The target was the ribonuclease P protein component from Paramagnetospirillum magneticum.

Target sequence: MAARLDRLKKRADFLRVAALRRKWAAPGLILQAAPASGTDLQADSLRVGFTVSKKVGNSVCRNRARRRLREAVAQVFPAHASAGLDYVVIGRKETLERPYSLLLQDLLAALKRVGALQKTHAAEAPDTASPQS

Starting minibinder: EISEELIEAVVQAFESNSEDYNWEETASLVVAALIAYYAEGELSKEEVLELVMKAFKEWREENGSDESEEAVKEAFEEMFEYFEELDFDE

The predicted pose of the binder on its target:
Amino acid sequence: MAARLDRLKKRADFLRVAALRRKWAAPGLILQAAPASGTDLQADSLRVGFTVSKKVGNSVCRNRARRRLREAVAQVFPAHASAGLDYVVIGRKETLERPYSLLLQDLLAALKRVGALQKTHAAEAPDTASPQS
Amino acid sequence: EISEELIEAVVQAFESNSEDYNWEETASLVVAALIAYYAEGELSKEEVLELVMKAFKEWREENGSDESEEAVKEAFEEMFEYFEELDFDE
């Protein structure tokens, strides 16, 4: 069953997710995950926030990176991301020009590395590589 | 404006987070919550450090812990760097 995507928008939530250091840096993005915080916790929902390094460039570049990440997340997360988590997807300079199909692969790999693949997918393709940092 | 009531609230934050998280995570979570108050203009960056260090020392004494100040100072630096380097506008 596909996960229902909500948005994570509060700075406090971004900081909380970052504080738990459950993350993976892929070539086109960084993914962070934490247990969900909030009052309306549905079994099939998750929240995802988007932020971008200031090093990406000016506001046009940063907005483009955000749009590319939102599109990639919308395509990947419903079928693959575990519910009950808060996620932050961070845009990097490479987000701007990385081929879209590789951004999708980056998201899938990152979900696996942070242990957030939906259980049916995790059982089919486990990855035991150690996280960095 | 660091009141005793605020210090006690941060001591309780150390206590509650330490029940579910390891020490490095606990320190980072407490600092992350305080940066939210900093962002709202309630505290200066220097006041956040003073507050978290005072509360940590009180929590450590109350719990008989020998946890190091280093994790709290590292959490302070890391979380402020995270907050300052990213663009949260959308």

All structures and binding effects described here were predicted by computer rather than measured.

## Design 1: positions 29, 84, 86 and 89

The starting binder, the first baseline, received p.Leu29Lys, p.Glu84Arg, p.Leu86Ile and p.Asp89Glu. Leu29 had rested against target Arg16, Ala19 and Leu20, and Glu84 had made a backbone hydrogen bond to target Lys54. Leu86 had touched target Ser53 and Ile90, while Asp89 only grazed target Arg66.

Predicted affinity was far lower. Lys29 lost Arg16, Arg84 had no stable partner, Ile86 shifted to target Arg11 and Phe14, and Glu89 formed a salt bridge with target Arg7. Adding positive charge against this basic target may have hurt, but no change could be singled out.

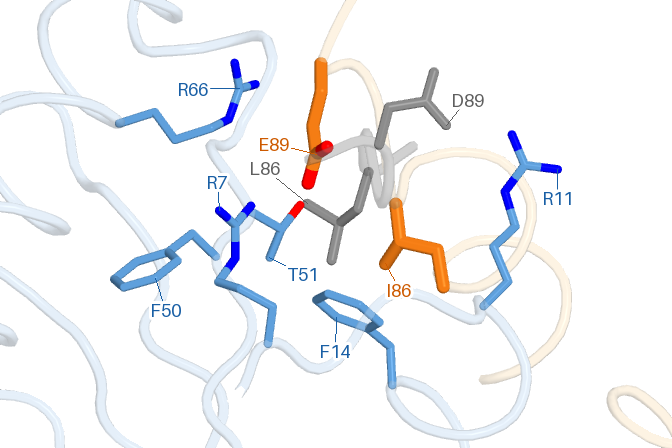
Changes p.Leu86Ile and p.Asp89Glu near target Arg7, Arg11, Phe14 and Arg66, with the old binder laid onto the new pose (old side chains gray, new orange, target residues blue). In every panel, a dashed line is a polar contact in that particular model; the description keeps to bonds found in a majority of the models.

## Design 2: position 85

The change p.Glu85Val altered a helical residue whose backbone hydrogen-bonded to that of target Lys54. The design ranked lower. That bond survived, so the contacts did not explain the drop. Valine's poor fit in helices, or the loss of negative charge, may have mattered.

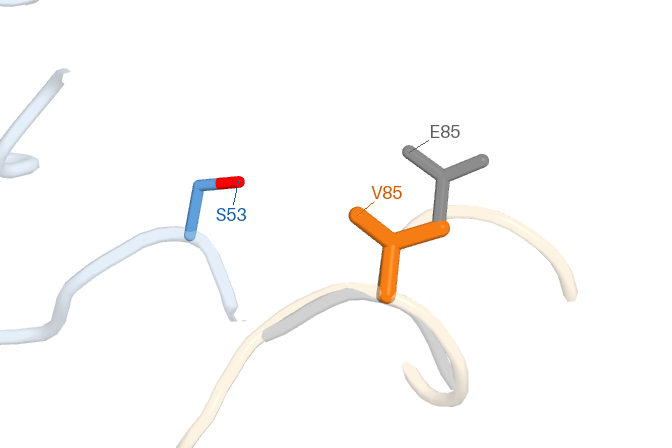
The change p.Glu85Val beside target Ser53.

## Design 3: position 90

At the binder's tip, p.Glu90Gln replaced a glutamate that only brushed target Arg7, Arg66 and Arg70. This was predicted to stabilize the complex and became the baseline. Gln90 hydrogen-bonded to Arg7 and to the backbone of target Phe50. An amide can donate hydrogen bonds as well as accept them, which probably suited this spot better than a loosely held charge.

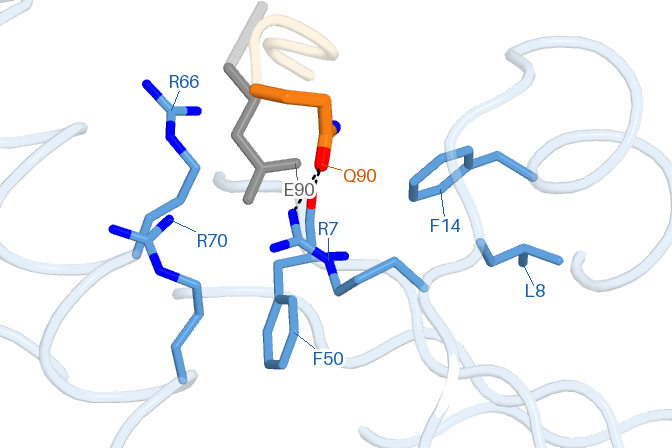
The change p.Glu90Gln with target Arg7, Phe50, Arg66 and Arg70.

## Design 4: positions 25, 29, 78 and 87

This design combined p.Glu25Trp, p.Leu29Phe, p.Glu78Leu and p.Asp87Phe. Glu25 and Leu29 had lain against the target helix carrying Leu20, and Glu78 had paired with target Arg21. Asp87, in the binder's tail, had formed salt bridges with target Arg62 and Arg66 and backbone hydrogen bonds with target Thr51 and Val52.

It ranked far lower, and its placement was too uncertain to read contacts from. Removing acids that paired with arginines was one plausible cause.

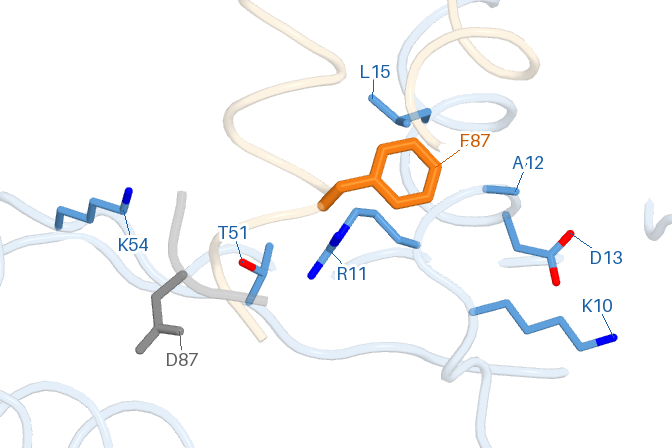
The change p.Asp87Phe, laid onto the earlier design's pose, with target Arg11, Thr51 and Lys54.

## Design 5: position 86

With p.Leu86Thr, the tail gave up a leucine that touched target Ser53 and Ile90. Predicted affinity was higher, and the change was kept. Thr86 settled against target Thr51, and binder Phe88 gained contact with target Arg11 and Thr51, although hydrogen bonds from binder Tyr82 to target Gln32 and binder Asp87 to Thr51 disappeared. The smaller, more polar residue may have let the tail sit better along the target strand.

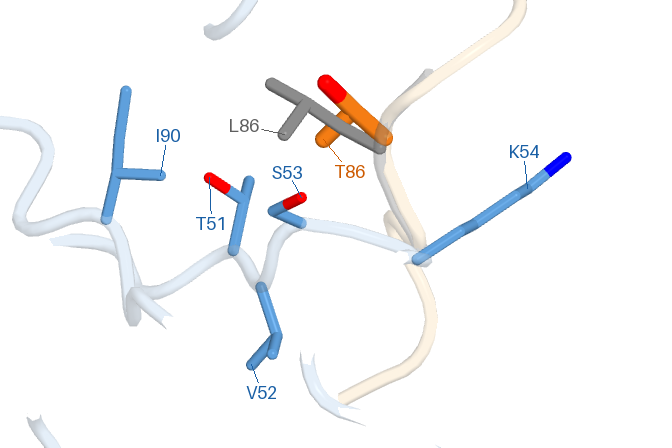
The change p.Leu86Thr with target Thr51, Ser53 and Ile90.

## Design 6: position 88

Next, p.Phe88Tyr added a hydroxyl to the ring nestled against target Arg11, Phe14 and Thr51. It was expected to hurt badly. Tyr88 kept Phe14 and Thr51 but lost Arg11, suggesting that the site had no room or partner for the polar group.

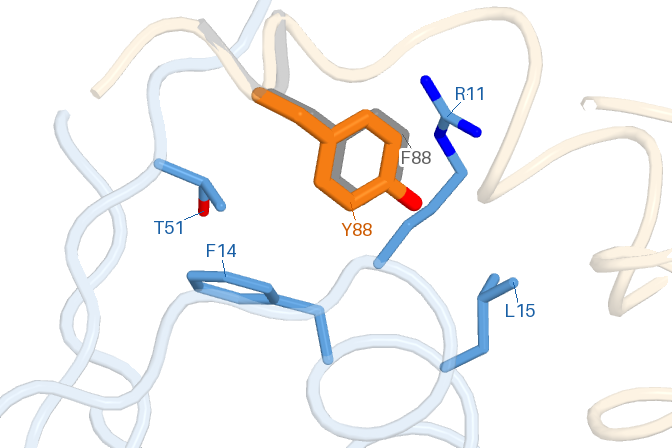
The change p.Phe88Tyr among target Arg11, Phe14, Leu15 and Thr51.

## Design 7: position 29

Binder Leu29, lying against target Arg16, Ala19 and Leu20, was changed alone by p.Leu29Tyr. The design ranked far below the baseline. Tyr29 touched the same residues, so the contacts offered no explanation. A flat, bulky ring may have fitted between the helices less well than leucine.

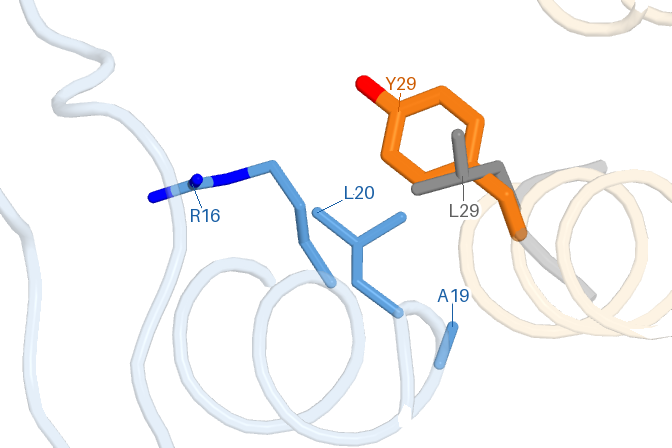
The change p.Leu29Tyr facing target Arg16, Ala19 and Leu20.

## Design 8: positions 36, 78, 83 and 87

Here p.Ala36Asn, p.Glu78Asp, p.Phe83Leu and p.Asp87Phe came together. Ala36 had no lasting target contact, Glu78 paired with target Arg21, Phe83 covered target Arg11 and Leu15, and Asp87 held target Val52, Arg62 and Arg66.

The set was predicted to destabilize the complex greatly, and no reliable binding arrangement emerged. It shared p.Asp87Phe with design 4, which made that change a suspect without isolating it.

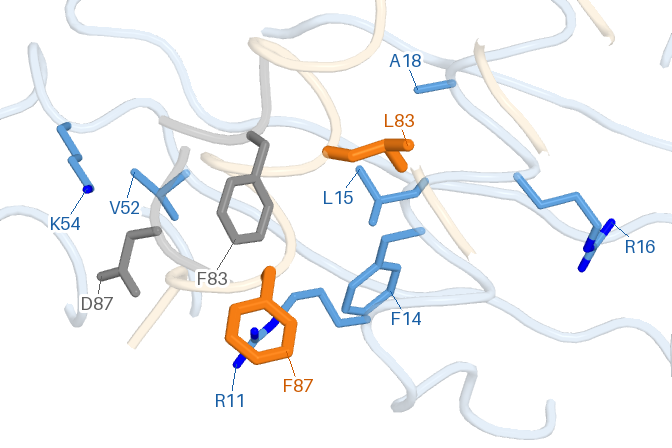
Changes p.Asp87Phe and p.Phe83Leu, laid onto the earlier design's pose, with target Arg11, Leu15, Val52 and Lys54.

## Design 9: position 87

The change p.Asp87Glu lengthened the acid that bridged target Arg62 and Arg66 and bonded through its backbone to target Val52. Predicted affinity was lower. Glu87 kept these contacts, but the tail rearranged: Phe88 left target Arg11, Asp89 moved from Arg66 to target Arg7 and Phe50, and Gln90 lost its bond to Phe50. The extra carbon apparently displaced the neighbors, so charge alone was not enough.

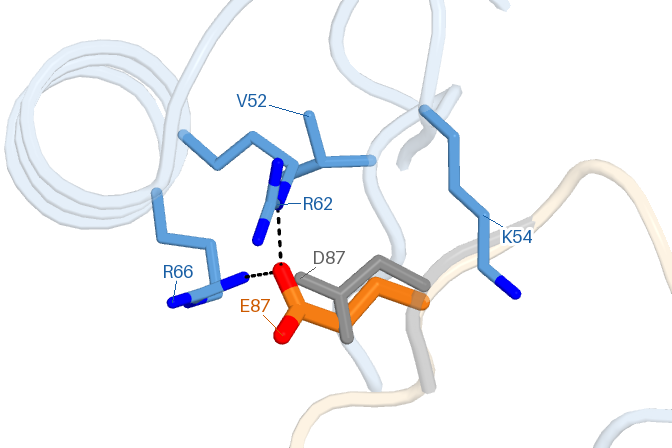
The change p.Asp87Glu with target Val52, Arg62 and Arg66.

## Design 10: position 32

In the binder's second helix, p.Ala32Asn replaced a small residue touching target Leu15. This was expected to hurt. Asn32 still met Leu15, but binder Ile35 lost it and binder Leu29 lost target Arg16, while new contacts arose elsewhere with target Lys9 and Ile90. A larger, polar group probably sat poorly against the leucine and nudged the helix.

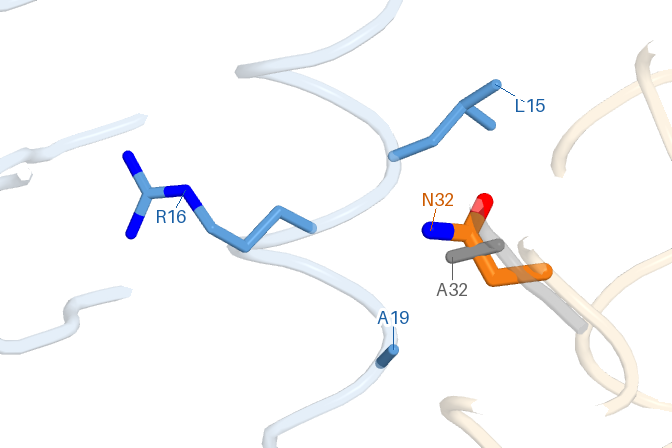
The change p.Ala32Asn opposite target Leu15, Arg16 and Ala19.

## Design 11: position 29

The change p.Leu29Phe, previously part of design 4, was tried alone against target Arg16, Ala19 and Leu20. Predicted affinity fell steeply. Phe29 retained those partners, while in the tail Asp87 gained packing with target Val52 and Gln90 lost its bond to target Phe50. Since phenylalanine fared poorly just as tyrosine had, ring shape seemed a likelier problem than the hydroxyl.

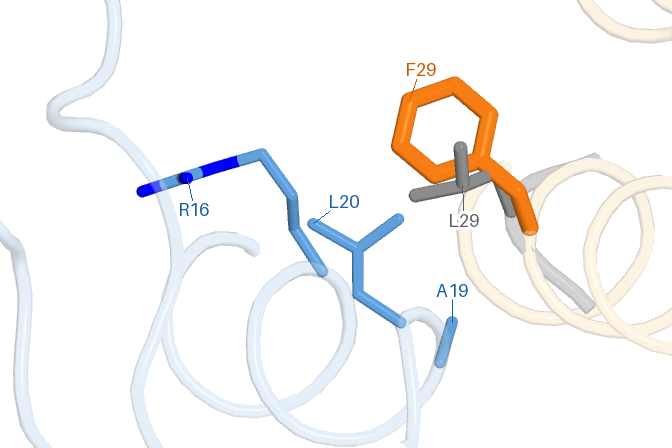
The change p.Leu29Phe against target Arg16, Ala19 and Leu20.

## Design 12: position 82

Binder Tyr82, whose ring lay on target Leu15 and Ala18, underwent p.Tyr82Lys. The design ranked far lower and could not be placed on the target with confidence. A flexible, charged chain was probably a poor substitute for a broad ring on this nonpolar patch.

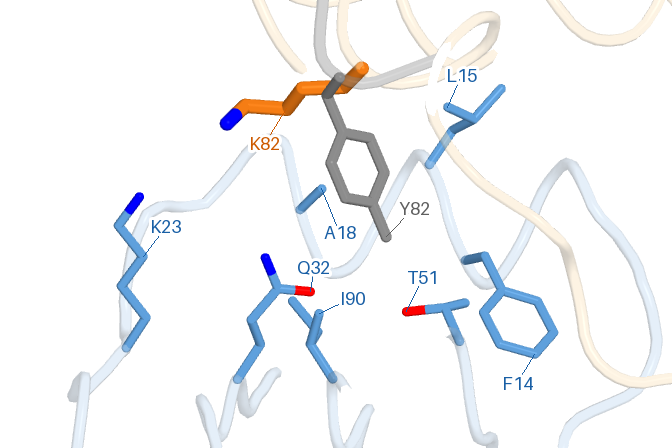
The change p.Tyr82Lys with target Phe14, Leu15, Ala18, Gln32 and Ile90.

## Design 13: positions 28, 36, 79 and 89

This design carried p.Ser28Glu, p.Ala36Met, p.Met79Trp and p.Asp89Asn. Ser28 had touched target Ala19 and hydrogen-bonded to target Arg21, while Ala36 had no regular partner. Met79 had covered target Leu15, Ala18 and Ala19, and Asp89's backbone had bonded to target Arg66.

Together they were predicted to destabilize the complex strongly. Glu28 formed a salt bridge with Arg21 but left Ala19, Met36 skimmed target Ala12 and Leu15, and Trp79 and Asn89 kept the old contacts. Crowding by tryptophan was possible, but the contacts revealed no clear cause.

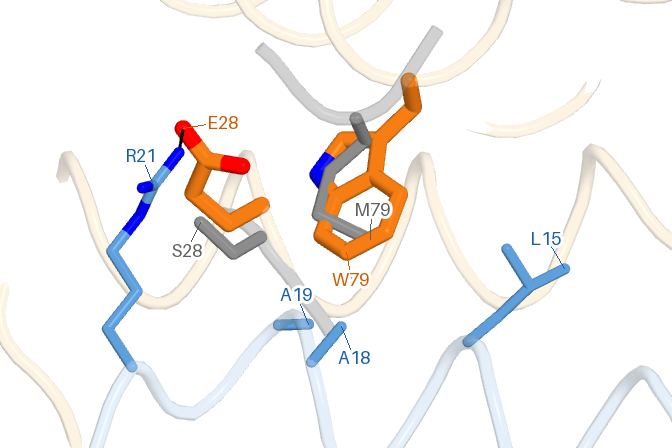
Changes p.Met79Trp and p.Ser28Glu with target Leu15, Ala18, Ala19 and Arg21.

## Design 14: position 82

The change p.Tyr82Leu put an aliphatic side chain where the ring had met target Leu15 and Ala18. It ranked far lower. Leu82 lost Leu15 and scarcely reached Ala18, and in the tail Asp89 took over target Phe50 from Gln90. Alongside the lysine result, this suggested that the position needed the ring's reach and breadth, beyond mere hydrophobicity.

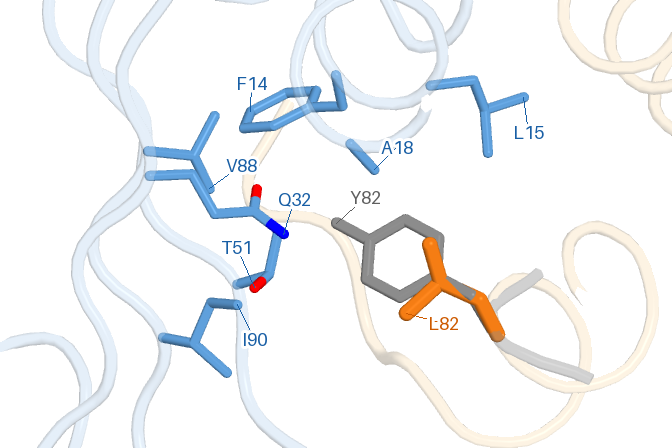
The change p.Tyr82Leu with target Leu15, Ala18, Val88 and Ile90.

## Design 15: positions 21, 32, 79 and 83

The changes were p.Tyr21Phe, p.Ala32Ser, p.Met79His and p.Phe83Tyr. Tyr21 had touched target Leu20, and the other three had surrounded target Leu15, with Met79 also on target Ala18 and Ala19 and Phe83 on target Arg11.

Predicted affinity was much lower. Phe21 and Ser32 kept their partners and Tyr83 added a hydrogen bond to Arg11, but His79 held only Ala19, and binder Leu29 lost target Arg16. Polar groups around Leu15 may have been costly, though their separate effects remained unknown.

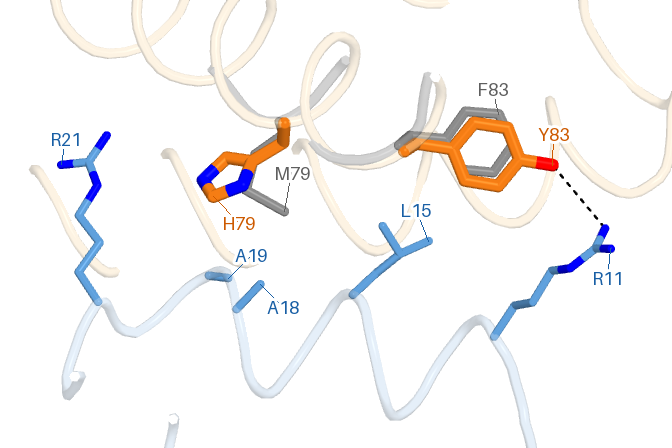
Changes p.Met79His and p.Phe83Tyr with target Arg11, Leu15, Ala18 and Ala19.

## Design 16: position 35

With p.Ile35Leu, a binder residue touching target Leu15 became its isomer. The design ranked about level with the baseline and was not kept. Leu35 still met Leu15, binder Phe88 gained it, and binder Leu29 lost target Arg16. Either branched, nonpolar shape appeared acceptable.

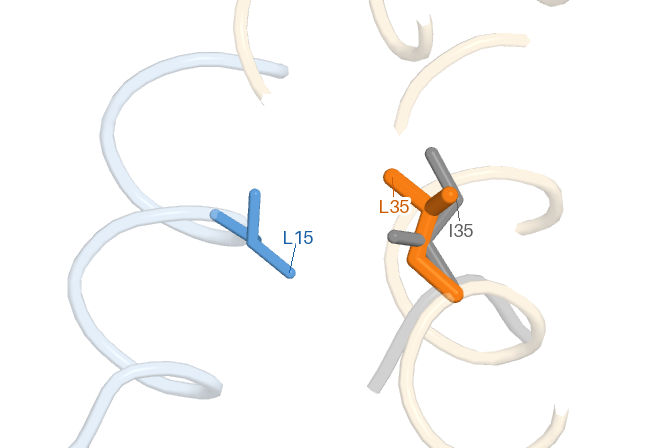
The change p.Ile35Leu beside target Leu15.

## Design 17: positions 24, 28, 40 and 71

This design introduced p.Glu24Arg, p.Ser28Gly, p.Glu40Ala and p.Ala71Val. Glu24 had only grazed target Arg21, and Ser28 had hydrogen-bonded to it while touching target Ala19. Glu40 and Ala71 made no persistent target contact.

The combination was expected to help and became the baseline. Arg24 lay against Arg21 despite their like charges, Gly28 only skimmed Ala19, and Ala40 and Val71 still had no steady partners. Binder Tyr82 gained target Ile90. Arginines can stack, and a smaller residue 28 may have let the helices settle, but the contacts did not clearly explain the gain or assign it to one change.

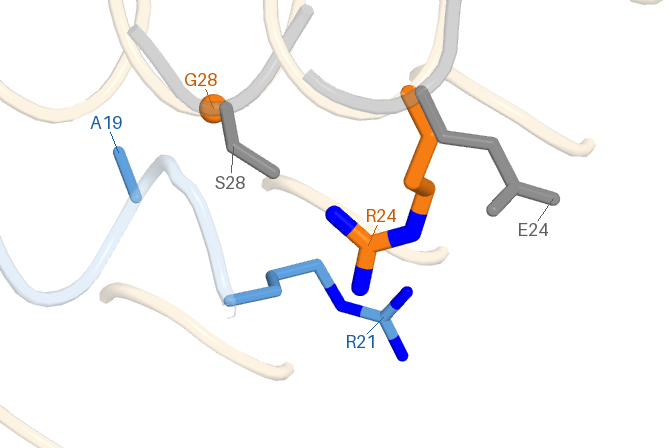
Changes p.Ser28Gly and p.Glu24Arg with target Ala19 and Arg21.

## The resulting binder

Design 17 was the best overall and ranked far above the start, with a confidently predicted interface. It carried p.Glu90Gln and p.Leu86Thr along with p.Glu24Arg, p.Ser28Gly, p.Glu40Ala and p.Ala71Val.

Final sequence: EISEELIEAVVQAFESNSEDYNWRETAGLVVAALIAYYAAGELSKEEVLELVMKAFKEWREENGSDESEEVVKEAFEEMFEYFEETDFDQ

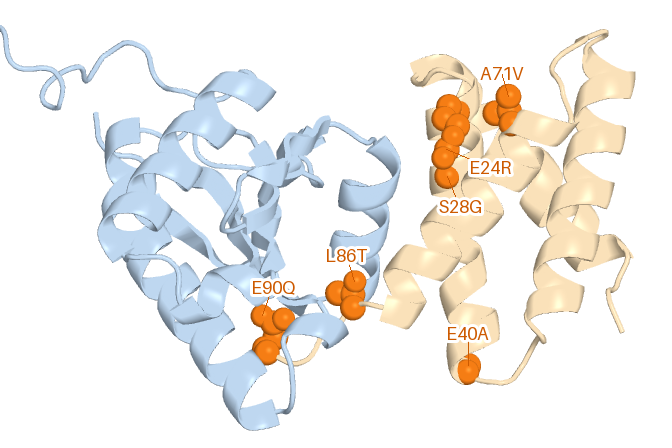
The whole final complex, with the target pale blue, the binder pale orange and side chains that differ from the start as orange spheres.

## What the predictions favored

Against target Leu15, Ala18, Ala19 and Leu20, the predictions favored a closely fitted, largely nonpolar binder surface: leucine at 29, small alanine at 32, isoleucine or leucine at 35, and the tyrosine ring at 82. Met79 and Phe83 completed this patch and Glu78 paired with target Arg21, though none of those three was varied alone.

Along the target strand from Phe50 to Ser53, they favored a tail with threonine at 86, short, acidic aspartate at 87 for target Arg62 and Arg66, phenylalanine at 88 against target Arg11 and Phe14, and glutamine at 90 for target Arg7 and Phe50. Just before the tail, glutamate was preferred to valine at 85.

The changes to avoid were rings at 29, a larger polar residue at 32, loss of the ring at 82, a longer acid at 87 and a hydroxyl at 88. Even on this arginine-rich target, predicted affinity seemed to depend on side-chain size and shape as well as on complementary charge.